# Side-chain swaps in an antibody against an ABM domain-containing protein

The target, an ABM domain-containing protein: MSATRFEVVATYTTLIGREADVLENLRALAEASRKEPGNLRYEYFQGVEDHSRIVILETYRTSEDFDAHRQTPHFQRIGAETIIPILESRTVSTFESHAD

The starting antibody Fv: VH: EVQLVQSGAEVKKPGESLKISCKGSGYTFTDYSIGWVRQMPGKGLEWMGIIFLERNVIRYSPSFQGQVTISADKSISTAYLQWSSLKASDTAMYYCARVAVGIGADYALDYWGQGTLVTVSS VL: QSVLTQPPSVSGAPGQRVTISCTGSSSLSEHEFVGHWYQQLPGTAPKLLIYGNNNRPSGVPDRFSGSKSGTSASLAITGLQSEDEADYYCQSFDLNRNRIVFGGGTKLTVL

Modelled complex:
């Protein structure tokens, strides 16, 4: 039947010295992303032992809702234009989960 | 109406410096990024790097890091690509392109300059 | 550019349909993958042909279409014409390496 969710784990490594900029922009991106009808969770965390490492946990109703997230003005403006350029690297893992 | 106009062809000798330009018009220059693409004779397109004008962030492809310098002068809507010491292997066509990162664009190169042919020979 | 792989050449007769593949490496995220296509006519700069997987810029005929499946992109050209002889490049953004990547290009010959 139907109670699956689409999970996203993004791991960023920021450019040296750009950690605070990334976090401040993630605050704005998270706030806007949580208003998307398909978003169920958007949280981000900074590594205690490595401040350049940031993990973002996102949950969507469907994979199509994640595709829609990437098309939003806030993702394009904040994510693509502002955050991504000041990252050293990033990885993105996705999987389905069963909702409770 | 959007145009990217590049400086003219260059014939140089190994060891010489060179700075080529890409002037944007018909749009708000700082609202977009400018990327540089190399095409060696008879070869495909190679990504060199990008300047994000609003934030003044420059990112190079690893093959070009330390080999070229990307810069811009926002007051005259112009981006630059420069070499401090040219090599014969730098002989190529160099394109600038506007990089669109807005809705639905996802780093598409939507407008291209006409190209600047650089020939380096002794 | 092993991240995006294109066949070196394809051919077709006038009026036929051809497809050009662009296979992304396993290092790409299928849900973040977006493919763009460029046409480079002989002696000219490349021109944006398809963006965002399946969108045509103004002025591009509807006989050009794009699609995506996972981390692969495909360009389809129907009603093939001699003026379509060109090199075609796919392009994406490699999120893990945080940079733009091009496929190696495909020469289309109209027989």
């Amino acid at each position: 039947m139907s109670a699956t969710r689409f999970e996203v784990v993004a791991t960023y490594t920021t450019l040296i010295g750009r950690e605070a900029d990334v976090l401040e922009n993630l605050r704005a991106l998270a706030e806007a992303s949580r208003k998307e009808p398909g978003n169920l969770r958007y949280e981000y965390f900074q590594g205690v032992e490595d401040h350049s490492r940031i993990v973002i946990l996102e949950t969507y109703r469907t994979s199509e809702d994640f595709d829609a997230h990437r098309q939003t003005p806030h993702f394009q403006r904040i994510g693509a234009e502002t955050i991504i350029p000041i990252l050293e690297s990033r990885t993105v893992s996705t999987f389905e989960s069963h909702a409770d | 109406e959007v145009q990217l106009v590049q400086s003219g062809a260059e014939v140089k000798k190994p060891g010489e410096s060179l700075k080529i330009s890409c002037k944007g018009s018909g749009y708000t220059f700082t609202d977009y990024s400018i990327g540089w693409v190399r095409q060696m004779p008879g070869k495909g397109l190679e990504w060199m790097g990008i300047i994000f004008l609003e934030r003044n962030v420059i990112r190079y492809s690893p093959s070009f890091q330390g080999q070229v310098t990307i810069s811009a002068d926002k007051s005259i809507s112009t981006a630059y690509l420069q070499w401090s010491s040219l090599k014969a292997s730098d002989t190529a066509m160099y394109y600038c392109a506007r990089v669109a990162v807005g809705i639905g664009a996802d780093y598409a190169l939507d407008y291209w300059g006409q190209g600047t042919l650089v020939t380096v020979s002794s | 550019q092993s991240v995006l792989t294109q066949p070196p050449s394809v051919s077709g007769a006038p009026g036929q349909r051809v497809t050009i593949s662009c296979t992304g490496s396993s290092s790409l995220s299928e849900h973040e993958f977006v493919g763009h296509w460029y046409q480079q006519l002989p002696g000219t700069a490349p021109k944006l042909l398809i963006y965002g997987n399946n969108n045509r810029p103004s002025g591009v005929p509807d006989r050009f279409s794009g699609s995506k499946s996972g981390t692969s992109a495909s360009l389809a050209i129907t009603g093939l014409q001699s003026e379509d002889e060109a090199d075609y490049y796919c392009q994406s953004f490699d999120l893990n390496r945080n940079r733009i990547v091009f496929g190696g290009g495909t020469k289309l010959t109209v027989l």

The site centers on the target's Ile84–Leu87 loop, which offers hydrophobic side chains and exposed backbone. Beside it lie helical residues, including Arg70 and Glu81, and a strand carrying Arg90. Numbering is sequential along each chain, and antibody residues are marked heavy-chain or light-chain. All structures and binding effects here are computed estimates, untested by experiment.

## Light-chain N98I

The N98I variant, altered in CDR-L3, is predicted to be a far better binder than the start. Light-chain Asn98 hydrogen-bonds to the backbone of target Ile84 and Leu87, whereas isoleucine rests against Ile84. Hydrophobic contact may be worth more here than those bonds, though contacts also shift elsewhere. This candidate becomes the working design.

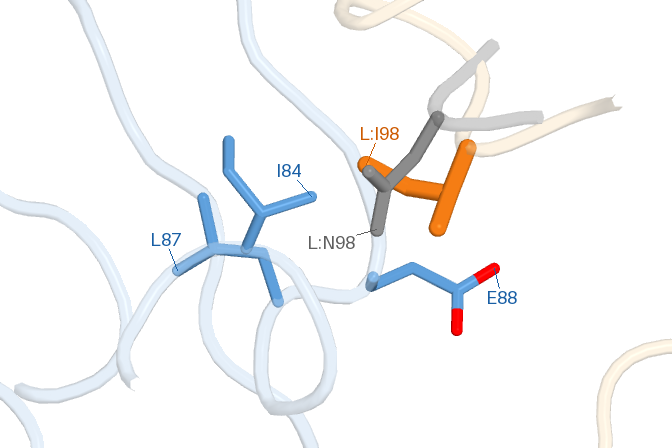
Light-chain N98I beside target Ile84, Leu87 and Glu88, with the old side chain gray, the new one orange and target residues blue. Throughout, dashed lines are the polar contacts of just the one model drawn; the text counts only contacts that most of the models share.

## Light-chain I98Y

With I98Y, predicted engagement of the target wanes sharply. Tyrosine keeps the contact with target Ile84 and reaches Pro85, but heavy-chain Arg55 loses its hydrogen bonds to target Arg18 and Thr82. The larger ring may disturb how the antibody sits, so isoleucine stays.

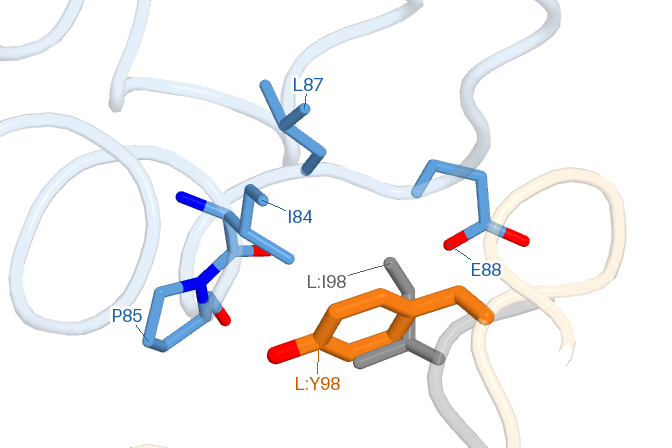
Light-chain I98Y with target Ile84, Pro85, Leu87 and Glu88.

## Heavy-chain V101F

The candidate bearing V101F in CDR-H3 is expected to stick less well than the working design. Valine touches target Ala80 and Glu81, while phenylalanine keeps only Glu81. A bulky nonpolar ring probably suits this acidic neighbor poorly, and the swap is dropped.

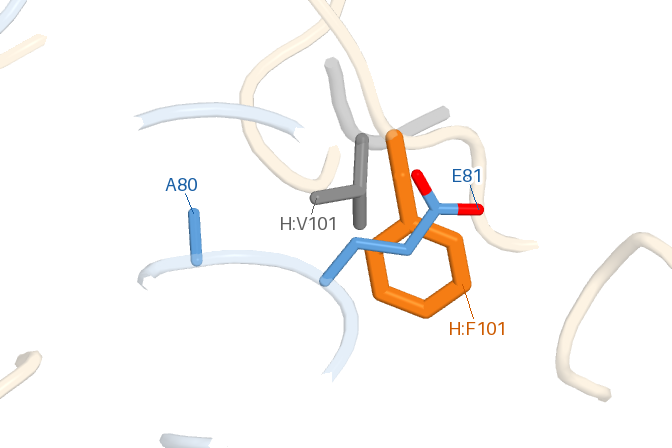
Heavy-chain V101F with target Ala80 and Glu81.

## Heavy-chain R55Q

R55Q, in CDR-H2, gives a better predicted binder than the working design. Glutamine trades arginine's hydrogen bond to target Thr82 for one to the Glu81 backbone, while staying against Pro85 and Ile86. Both residues bond through their own backbone to target Arg18, so a neutral side chain may also ease repulsion there. The swap is carried forward.

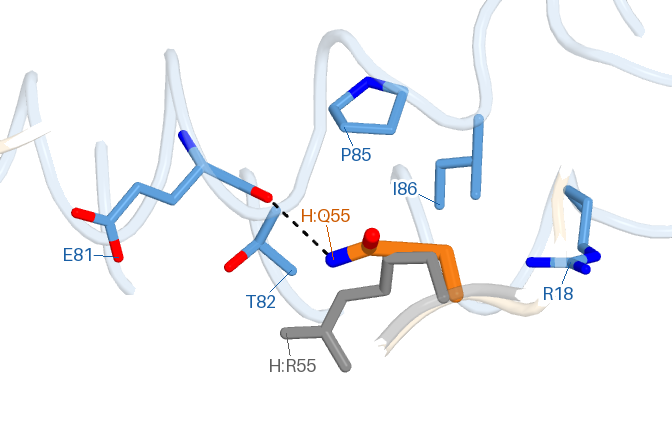
Heavy-chain R55Q with target Arg18, Glu81, Thr82, Pro85 and Ile86.

## Heavy-chain Q55R and G102A

Modeled engagement weakens when Q55R is paired with G102A. Arginine returns to target Thr82 and gives up the Glu81 bond. In CDR-H3, the backbone bond from heavy-chain Gly102 to target Glu81 also disappears, and alanine only grazes Gln76. The reversal could explain the decline, leaving alanine's share unknown. Neither swap is kept.

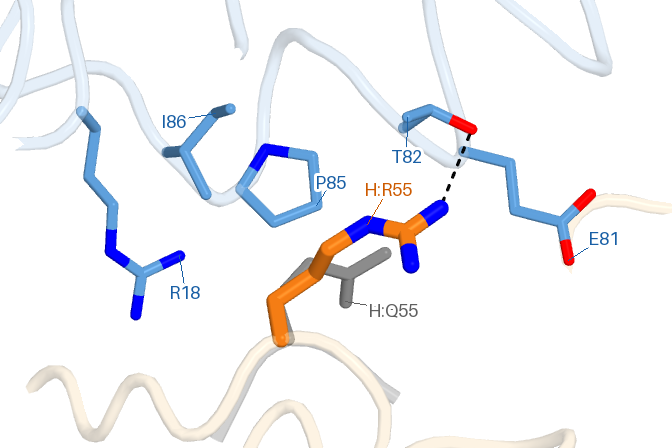
Heavy-chain Q55R with target Arg18, Glu81 and Thr82.

## Heavy-chain V57T and V101K

The antibody bearing V57T and V101K is predicted to hold the target better than the working design. In CDR-H2, threonine preserves valine's contact with target Leu15 and adds a hydrogen bond to the Pro85 backbone. Lysine loses the Ala80 contact but lies against Glu81, where opposite charges may help, although no salt bridge appears. Either swap could be responsible, and both join the working design.

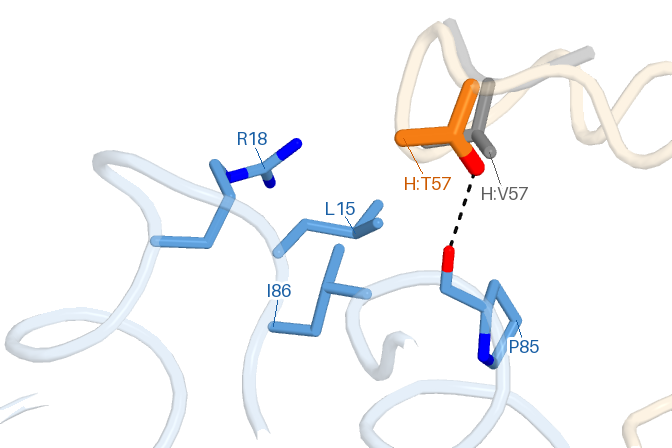
Heavy-chain V57T with target Leu15, Arg18, Pro85 and Ile86.

## Heavy-chain F52I and Q55S

Together, F52I and Q55S make a far worse binder in the predictions. Isoleucine still meets target Pro85, as phenylalanine does, but serine loses glutamine's bonds to Arg18 and Glu81. Heavy-chain Thr57 also lets go of target Leu15 and Pro85, suggesting that the smaller side chains unsettle CDR-H2. The pair is set aside.

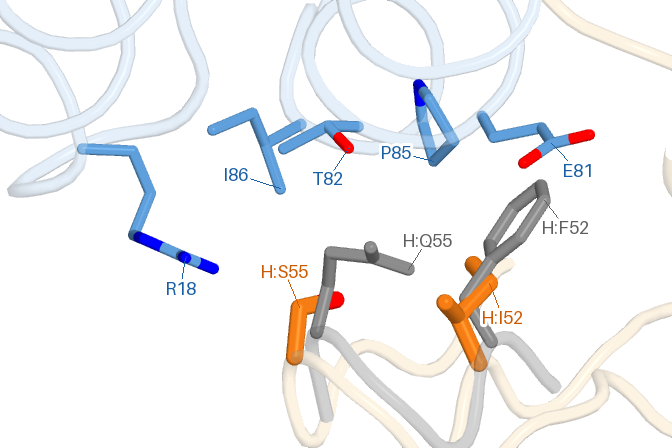
Heavy-chain Q55S and F52I with target Arg18, Glu81, Pro85 and Ile86.

## Heavy-chain F52V and T57M

Computed engagement falls steeply with F52V and T57M. Valine remains against target Pro85 and methionine against Leu15, but threonine's bond to the Pro85 backbone is gone. Heavy-chain Gln55 also loses its bond to target Glu81. The missing ring, the missing hydroxyl or both may be responsible, and neither swap stays.

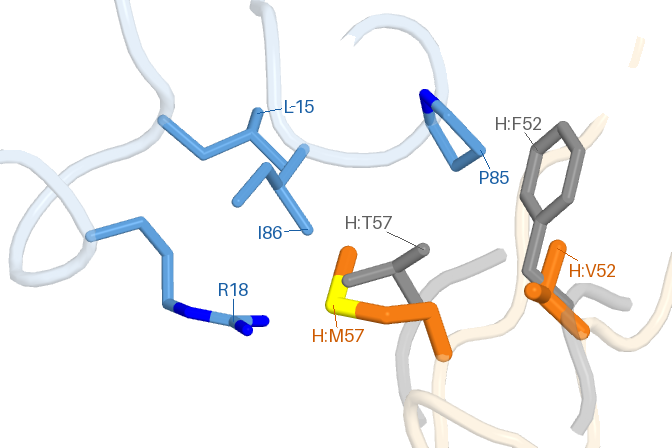
Heavy-chain T57M and F52V with target Leu15, Arg18, Pro85 and Ile86.

## Heavy-chain K101D

The K101D candidate is expected to stick less well than the working design. Aspartate puts a negative charge near target Glu81, and neighboring heavy-chain Gly102 loses its backbone bond to that residue. Repulsion is a likely cause, so lysine remains.

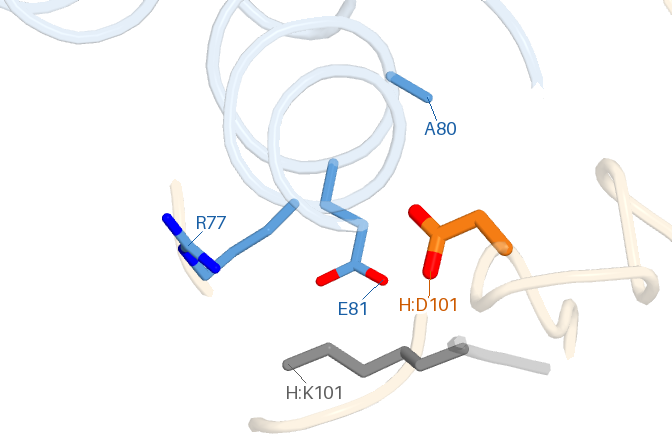
Heavy-chain K101D with target Arg77, Ala80 and Glu81.

## Heavy-chain I103G and light-chain E32D

The variant combining heavy-chain I103G and light-chain E32D is predicted to be about as good a binder as the working design. Glycine gives up isoleucine's contact with target Pro73. In CDR-L1, the shorter aspartate loses packing against target Arg70 but preserves the salt bridges to Arg70 and Arg90, so charge may matter more than length. The working design is unchanged.

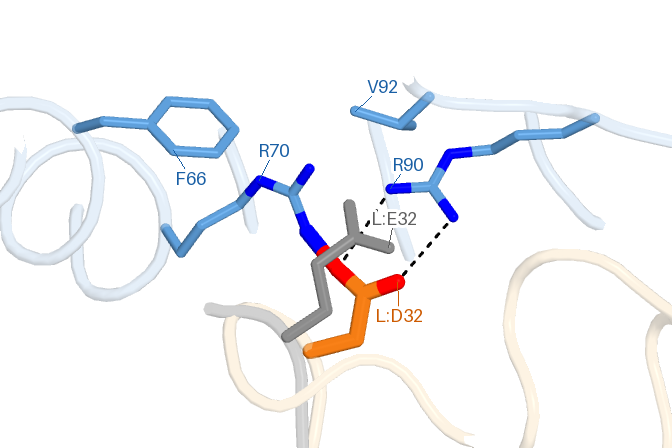
Light-chain E32D with target Phe66, Arg70, Arg90 and Val92.

## Heavy-chain T57I and Y107R

Predicted engagement wanes with T57I and Y107R. Isoleucine touches target Leu15 but has no hydroxyl to offer the Pro85 backbone. In CDR-H3, arginine keeps tyrosine's bond to the target Ala80 backbone without its packing. Either loss could matter, and both swaps are dropped.

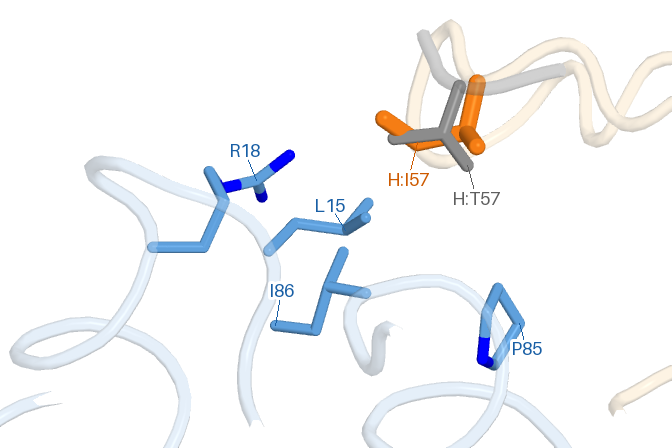
Heavy-chain T57I with target Leu15, Arg18, Pro85 and Ile86.

## Heavy-chain D106T

With D106T in CDR-H3, the antibody is expected to hold on about as well as the working design. Aspartate hydrogen-bonds to target Gln76, which threonine merely brushes. That bond appears dispensable, but with no gain from the swap, aspartate stays.

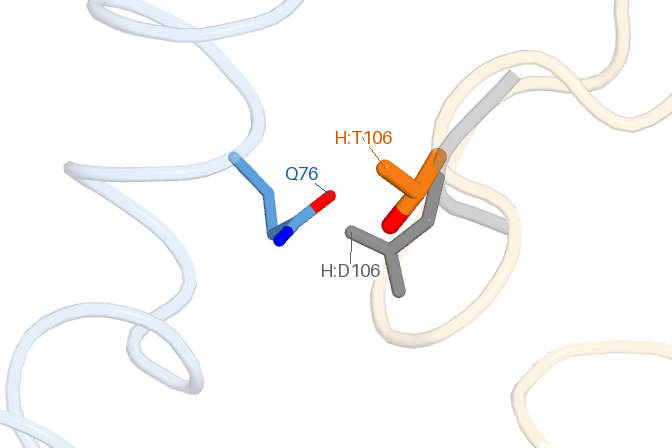
Heavy-chain D106T with target Gln76.

## Heavy-chain Q55N and light-chain F93Y

Heavy-chain Q55N with light-chain F93Y yields a far worse predicted binder. Asparagine, one carbon shorter than glutamine, loses the bonds to target Arg18 and Glu81, and heavy-chain Thr57 loses its contacts too. In CDR-L3, tyrosine scarcely meets target Ile84, where phenylalanine rests. The amide's reach may matter, but the two effects cannot be separated. Neither swap is kept.

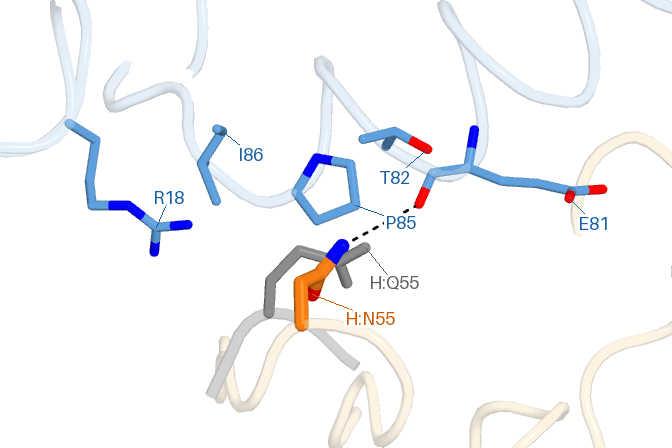
Heavy-chain Q55N with target Arg18, Glu81, Thr82 and Pro85.

## Heavy-chain R59M and light-chain N96Q

Modeled engagement drops sharply with heavy-chain R59M and light-chain N96Q. In CDR-H2, methionine cannot replace arginine's hydrogen bonds to the backbone of target Leu87 and Glu88. In CDR-L3, glutamine retains the backbone pairing with target Arg90 but loses asparagine's side-chain bond and packing. Both losses plausibly contribute, and the pair is discarded.

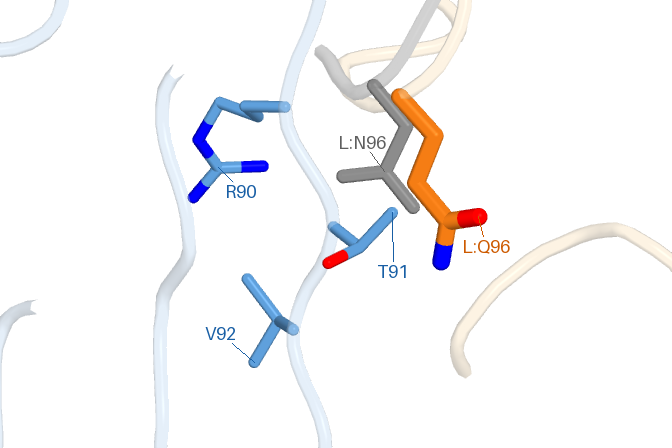
Light-chain N96Q with target Arg90, Thr91 and Val92.

## Light-chain L95P

The candidate carrying L95P in CDR-L3 is predicted to stick about as well as the working design. Leucine lies against target Ile84 and Arg90, and proline keeps only Arg90. Heavy-chain Tyr107 shifts its packing from target Ala80 to Ile84, perhaps compensating. Leucine is retained.

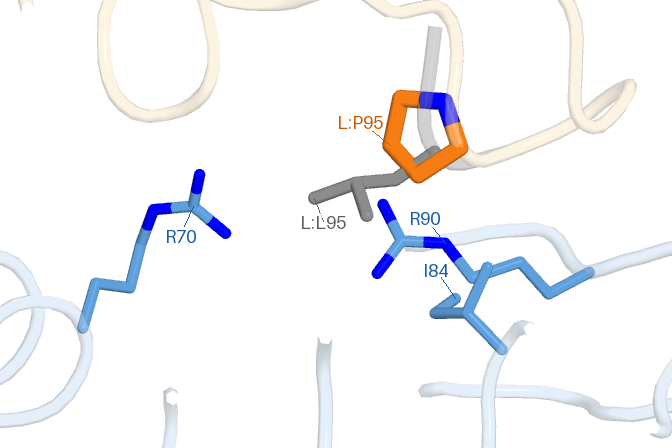
Light-chain L95P with target Arg70, Ile84 and Arg90.

## Light-chain F93V

The F93V variant is computed to be roughly as good a binder as the working design. Phenylalanine touches target Ile84, whereas valine makes no lasting target contact. The ring may be expendable because light-chain Leu95 and Ile98 also cover that residue. The swap is not adopted.

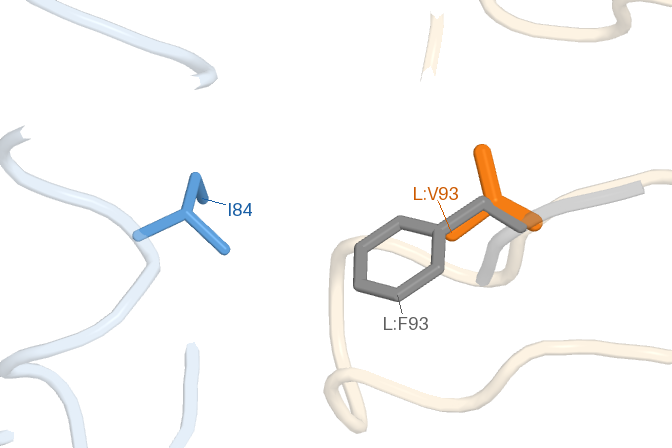
Light-chain F93V with target Ile84.

## Light-chain H31F

Predicted engagement persists essentially unchanged with H31F in CDR-L1. Both rings lie against target Phe6 and Phe66, and the backbone bond to Arg70 survives. Phenylalanine exchanges histidine's hydrogen bond to target Asp67 for contact with Ser63, apparently an even trade. Histidine stays.

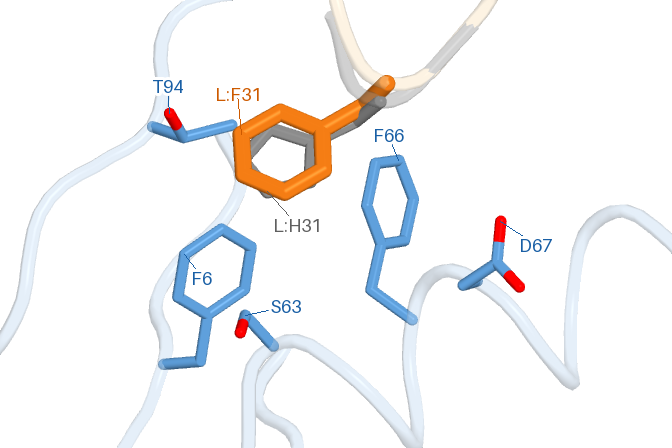
Light-chain H31F with target Phe6, Ser63, Phe66 and Asp67.

## The final design and what the target favors

The best design combines light-chain N98I with heavy-chain R55Q, V57T and V101K. It is predicted to bind far better than the start, and its interface is modeled with confidence.

Its sequence: VH: EVQLVQSGAEVKKPGESLKISCKGSGYTFTDYSIGWVRQMPGKGLEWMGIIFLEQNTIRYSPSFQGQVTISADKSISTAYLQWSSLKASDTAMYYCARVAKGIGADYALDYWGQGTLVTVSS VL: QSVLTQPPSVSGAPGQRVTISCTGSSSLSEHEFVGHWYQQLPGTAPKLLIYGNNNRPSGVPDRFSGSKSGTSASLAITGLQSEDEADYYCQSFDLNRIRIVFGGGTKLTVL

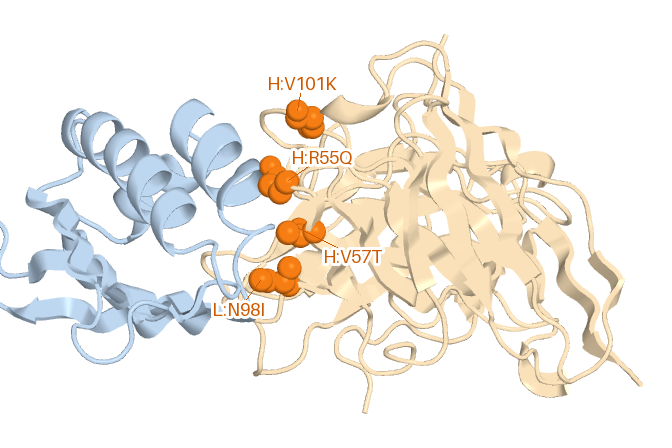
The final complex, with the target pale blue, the antibody pale orange and side chains that differ from the start as orange spheres.

The predictions favor a binder that covers the target's Ile84–Leu87 loop and hydrogen-bonds to the backbone in and around it. The clearest preferences, each isolated by a single swap, are an aliphatic light-chain Ile98 against target Ile84 and a neutral heavy-chain Gln55 reaching the target Glu81 backbone.

Paired swaps give less certain support to heavy-chain Phe52 and Thr57, which offer a ring and a hydroxyl to target Pro85, and to heavy-chain Lys101 beside target Glu81. The same caution applies to heavy-chain Arg59 as a donor to the target backbone and light-chain Asn96 as a short amide against target Arg90.

There appears to be more freedom at heavy-chain 103 and 106 and light-chain 93 and 95. Light-chain 31 accepts either ring tried, and light-chain 32 either acid. The predictions argue against tyrosine or asparagine at light-chain 98, phenylalanine or aspartate at heavy-chain 101, and swaps that strip CDR-H2 of its hydrogen bonds to the target backbone.